# Mutating a nanobody against a BlaI/MecI/CopY regulator

The target was a BlaI/MecI/CopY family transcriptional regulator from Bacteroidales.

Target sequence: MEKLTVQEEDAMVLIWQHAPCVVRDVLAFYPEPRPPYTTLASVFKNLERKGYIEARKVGIVYEYTPLLSMREYKSAFLEDWVQTYCEGSYKQLLAFLVNDQRLSRKELKETYKMMEKDGKKS

Starting nanobody, numbered sequentially along the chain: DVQLVESGGGLVQPGGSLRLSCAYSGSVSFIDVVDWYRQAPGKERELVAGIVRSAITGADSTNYADSVKGRFTISRDSAKNTVYLQMNSLKPEDTAVYYCNAVLERPERDLEYWGQGTQVTVSS

All structures and binding effects here are computed predictions, and none was measured in an experiment.

1. V33Y/R53K was far inferior to the starting design by the score. In CDR1, V33 had rested against the target's R24 and Y37, while in CDR2, R53 had hydrogen bonded to R24 through its backbone. The candidate could not be placed reliably on the target. A backbone bond should survive a change to lysine, so crowding by the tyrosine is the likelier cause, though neither mutation was tested alone.

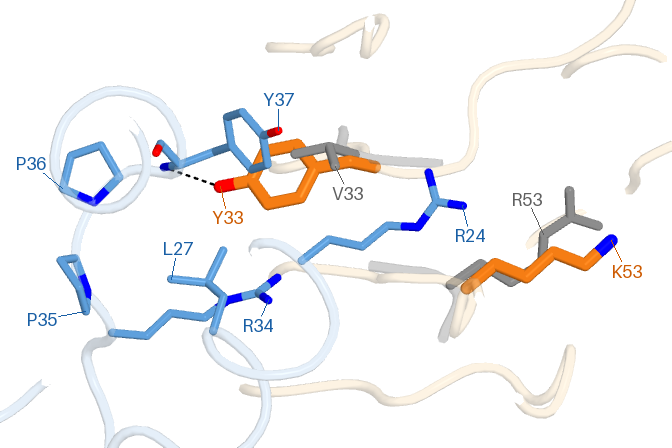
V33Y/R53K near target R24, R34 and Y37, with old side chains in gray, new ones in orange and target residues in blue. The close-ups each come from a single predicted structure, whose polar contacts are dashed; a bond that most other predictions lack is treated as absent in the text.

2. The CDR2 pair G50L/I56S also scored far below the start. G50 had only grazed the target's R34, and I56 had met target D25 with both a backbone hydrogen bond and nonpolar contact. No dependable binding geometry emerged. Leucine may not fit where glycine sat, or the loop may have missed its isoleucine.

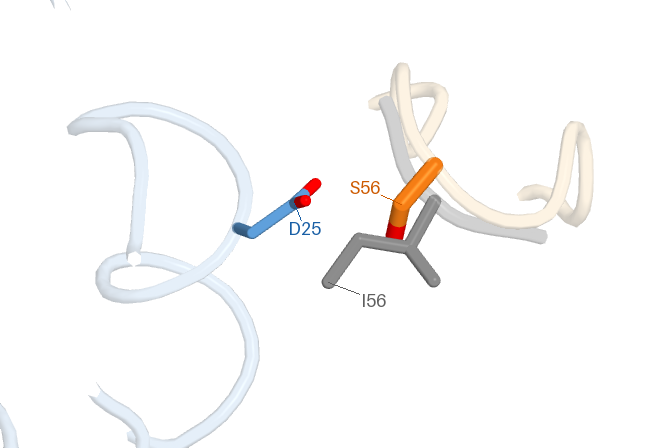
I56S beside target D25, with the variant laid onto the earlier design's pose.

3. E105D, in CDR3, was level with the start by the score and was not kept. The glutamate had formed a salt bridge with target R24 and had both touched and hydrogen bonded to target Y37. Aspartate, one carbon shorter, lost the tyrosine but held the arginine, which suggests that the charge pair mattered more than the reach.

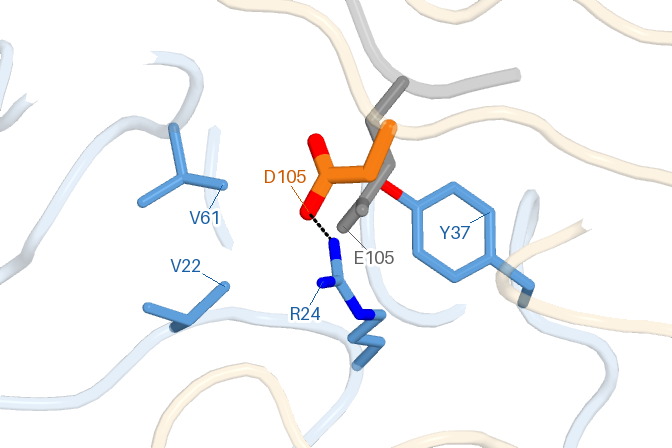
E105D among target V22, R24, Y37 and V61.

4. P107G was superior by the score and became the current lead. This CDR3 proline had lain against the target's K57, I60 and Y62. Glycine gave up that packing but made a backbone-to-backbone hydrogen bond with I60, while the binder's R106 settled against I60 and its E108 against Y62. Proline has no amide hydrogen to donate and restricts the backbone, so removing it plausibly let the loop pair with the target's main chain.

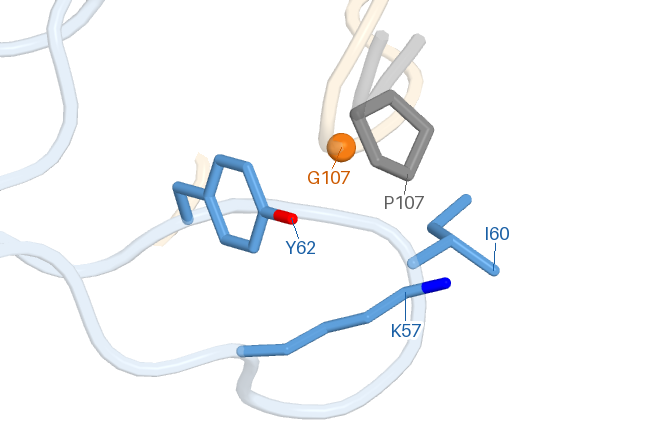
P107G next to target K57, I60 and Y62.

5. By the score, E105K was inferior to the current lead. The glutamate's salt bridge and hydrogen bonds with target R24 and Y37 disappeared, leaving lysine just brushing Y37. The binder's R106 and G107 also lost their hold on target I60. A positive charge facing an arginine probably dislodged this stretch of CDR3.

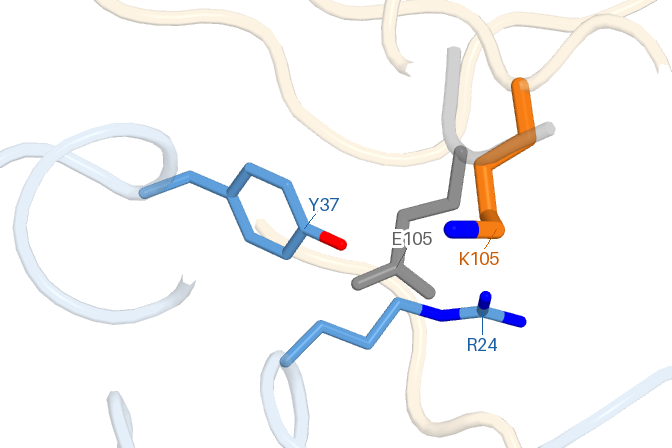
E105K by target R24 and Y37, with the old binder laid onto the new pose.

6. D32Y/V33W proved far inferior to the current lead. In CDR1, D32 had supplied a second salt bridge to target R24, with V33 tucked against R24 and Y37. With two aromatic rings in their place, the model found no convincing complex. Lost charge, added bulk or both could be responsible.

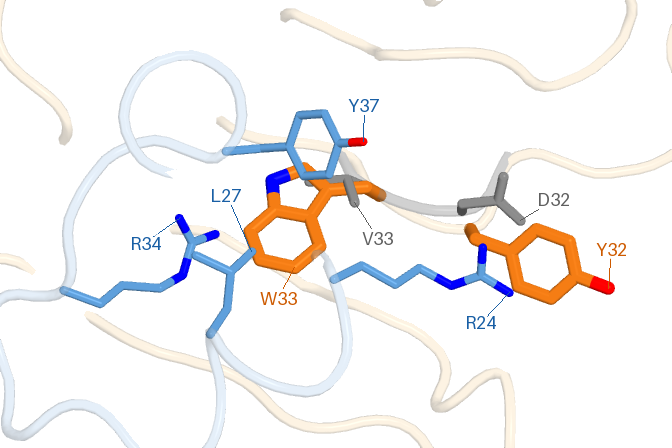
D32Y/V33W near target R24, R34 and Y37, with the variant laid onto the earlier design's pose.

7. G50L/D110N fell far below the current lead by the score, and its position on the target was uncertain. G50 had sat at the fringe of target R34, and D110, in CDR3, had leaned on target Y37 and hydrogen bonded to it. Asparagine can still form such a bond, so suspicion falls on the leucine shared with candidate 2.

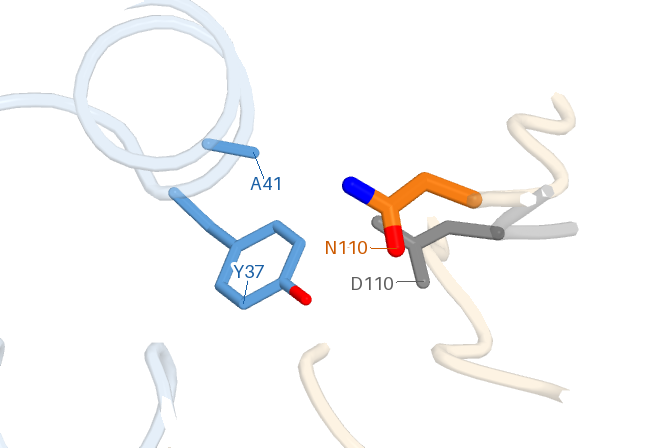
D110N alongside target Y37 and A41.

8. V52I/I56S was superior by the score and took over as the current lead. In CDR2, V52 had touched only R24 of the target, whereas isoleucine also reached L27, A28 and R34. S56 preserved the backbone hydrogen bond to target D25. The extra carbon at position 52 probably filled space against the target's helix, although the pair was not separated. Since serine was tolerated here, G50L looks the likelier problem in candidate 2.

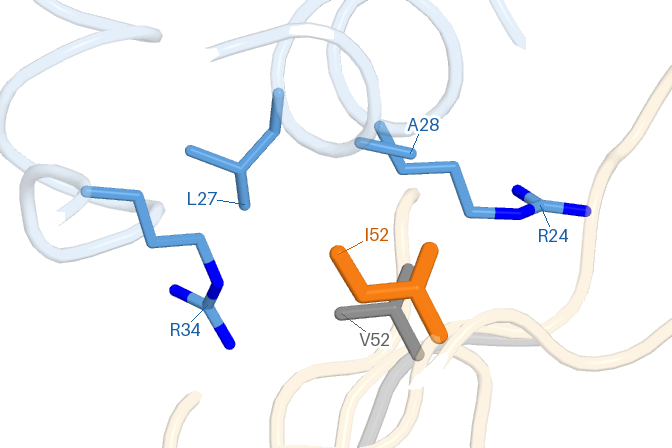
V52I among target R24, L27, A28 and R34.

9. The score rated E105K/D110Y far inferior to the current lead. E105 had gripped the target's R24 side chain, the backbone of V23 and R24, and Y37, which also took a hydrogen bond from binder D110. Without these two CDR3 acids, no trustworthy arrangement was found. The lysine had already been harmful alone, and the tyrosine may have added crowding.

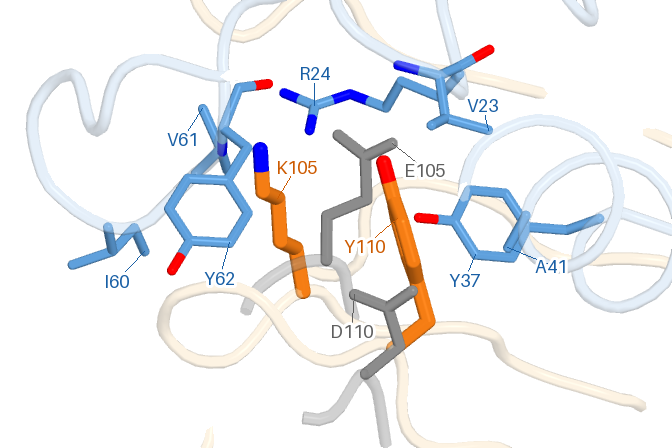
E105K/D110Y near target V23, R24, Y37 and V61, with the variant laid onto the earlier design's pose.

10. G107A/D110P, both in CDR3, came out superior and became the current lead. Alanine retained the backbone bond to target I60 and added contact with K57, V61 and Y62. Proline stayed against target Y37 without the aspartate's hydrogen bond. Binder E105 gained packing with target V22 and V61, while binder V33 and E108 lost theirs with R24 and Y62, respectively. A snugger, stiffer loop could explain the gain, and either mutation may have contributed.

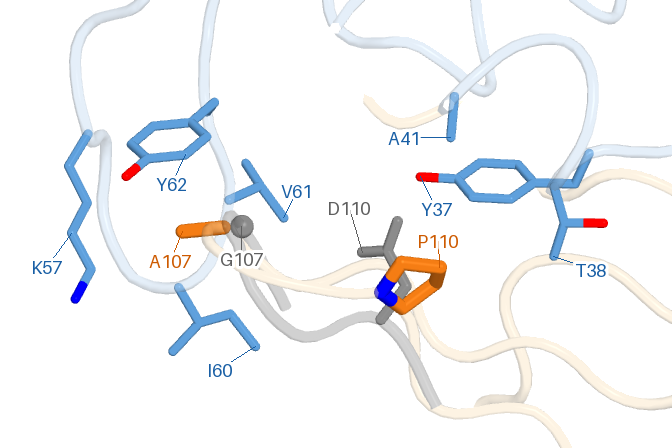
G107A/D110P with target Y37, K57, I60, V61 and Y62.

11. G50K/P110G was far inferior by the score, with no credible docked structure. G50 had lightly touched target R34, and P110 had rested on target Y37. Lysine would bring bulk and a like charge toward that arginine, while glycine would remove the ring and loosen CDR3. Either could have been costly.

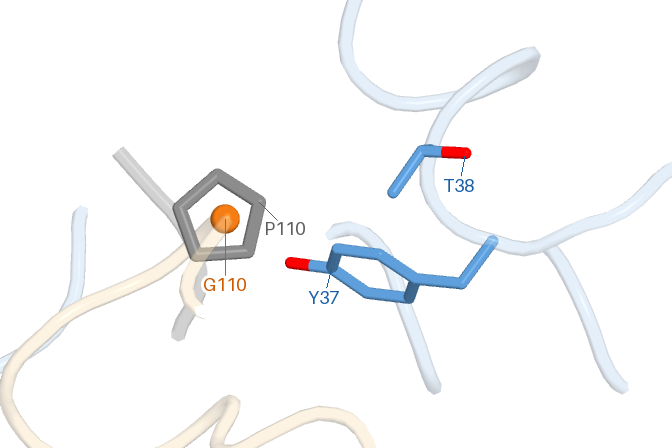
P110G near target Y37 and T38, with the variant laid onto the earlier design's pose.

12. D35M/I51M likewise ranked far beneath the current lead. D35, in CDR1, had formed a salt bridge with target R34, but methionine only skimmed target L27. CDR2 position 51 made no lasting target contact with either side chain. Binder S56, N63 and Y64 lost hydrogen bonds to target D25, R34 and E32, and new links from binder T62 to R34 and E108 to K57 did not compensate. Losing the salt bridge may have shifted the interface, though I51M could have acted indirectly.

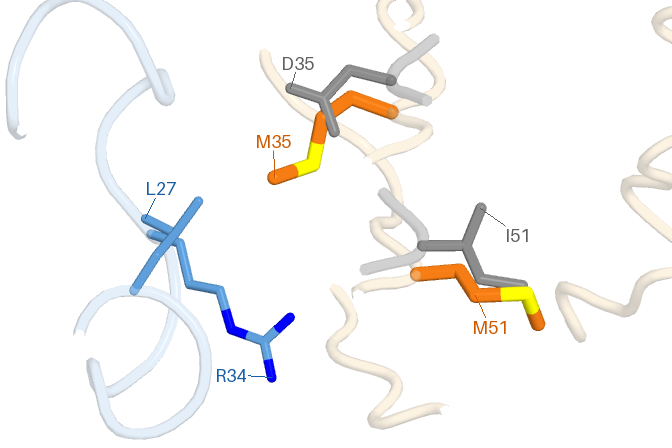
D35M/I51M near target L27 and R34.

13. S54G/E108L was inferior to the current lead by the score. S54, in CDR2, had hydrogen bonded to target D25, and E108, in CDR3, to target Y62. Neither new side chain can make such a bond, and both positions were left with only glancing contact. How the cost divided between them is unknown.

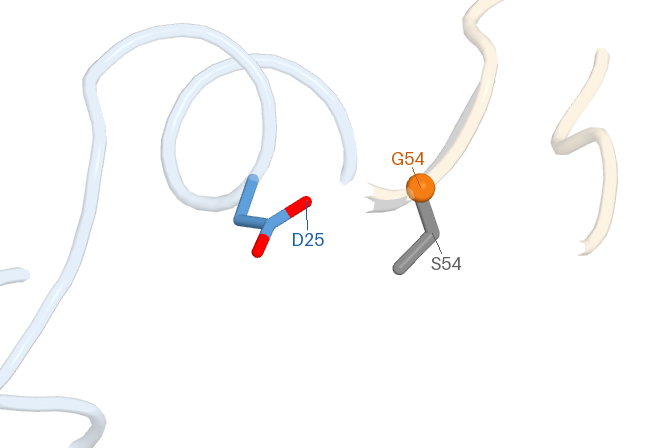
S54G beside target D25.

14. For G50Y/I51E, the score was far inferior and the binding geometry unresolved. In CDR2, G50 had been at the edge of target R34, and I51 had no persistent target contact. Every replacement of G50 had now scored very poorly, always alongside another mutation, hinting at little room there. Glutamate at the normally inward-facing position 51 may also have disturbed the nanobody itself.

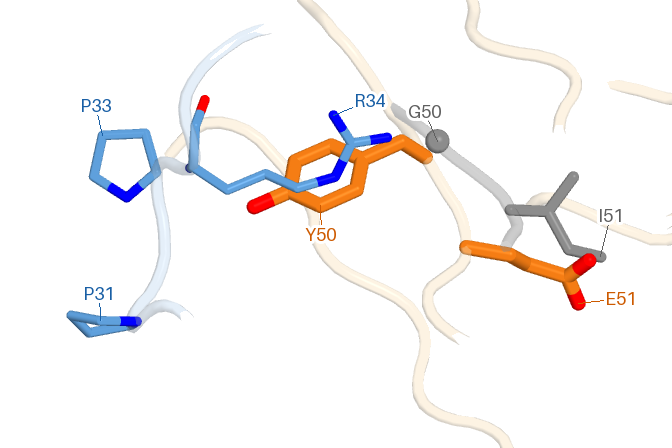
G50Y/I51E near target P31, P33 and R34, with the variant laid onto the earlier design's pose.

15. E108K was inferior by the score. It traded the glutamate's hydrogen bond to target Y62 for packing against that ring and a salt bridge with target E48. Meanwhile, binder E105, R106 and A107 lost contact with target V61, I60 and K57, respectively. The new charge pair seems to have drawn CDR3 away from a better fit.

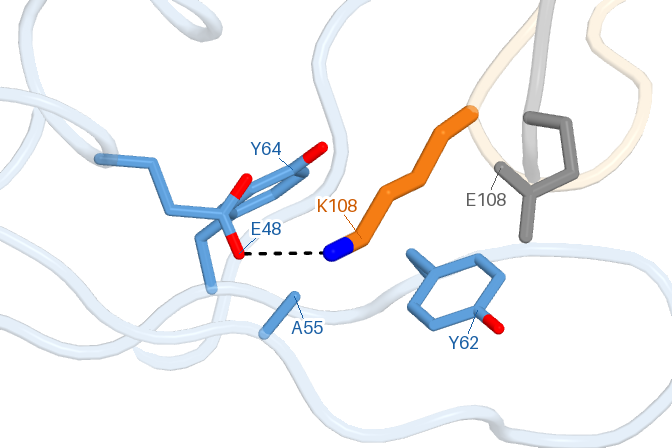
E108K with target E48 and Y62.

16. S54L/P110D was about even with the current lead by the score and was not adopted. Leucine lay against target D25 in place of serine's hydrogen bond, and binder S56 gained a hydrogen bond to D25. Aspartate at 110 recovered its bond to target Y37, and binder V33 again touched target R24. Both positions seem to allow alternatives, although opposing effects could have cancelled.

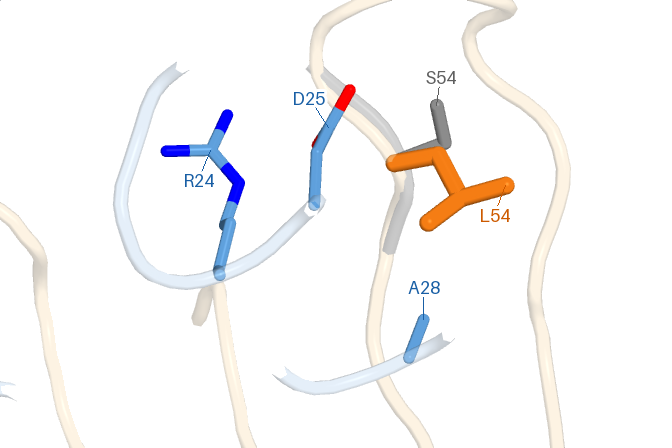
S54L near target R24, D25 and A28.

The best design overall was candidate 10, carrying V52I/I56S/P107A/D110P relative to the start. It was far superior to the starting nanobody by the score, with a moderately confident predicted interface.

Final sequence: DVQLVESGGGLVQPGGSLRLSCAYSGSVSFIDVVDWYRQAPGKERELVAGIIRSASTGADSTNYADSVKGRFTISRDSAKNTVYLQMNSLKPEDTAVYYCNAVLERAERPLEYWGQGTQVTVSS

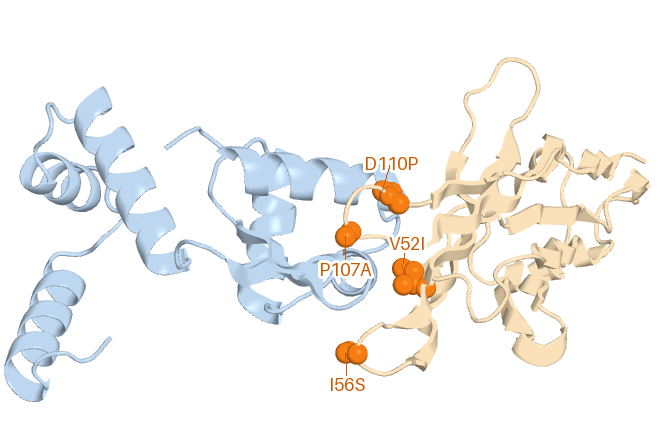
The whole final complex, with the target in pale blue, the binder in pale orange and side chains that differ from the start as orange spheres.

For this target, the predictions favor acids facing its two interface arginines: binder D32 and E105 at R24, and D35 at R34. Aspartate also served at 105. Between the arginines, they favor an aliphatic side chain at binder 52, with isoleucine reaching target L27 and A28. Binder residues 53 to 56 hold target R24 and D25 largely through backbone bonds, and framework residues L47, N63, Y64 and K69 cover target E32 and R34.

In CDR3, the predictions favor a small residue at 107, such as alanine, that can pair with the backbone of target I60, and glutamate at 108 to hydrogen bond with target Y62. Target Y37 is best met by binder V103, E105 and either proline or aspartate at 110.

They disfavor lysine at binder 105 or 108 and proline at 107. On the weaker evidence of paired mutations, they also argue against aromatics at 32 and 33, removing the acid at 35, and placing a large side chain where G50 sits.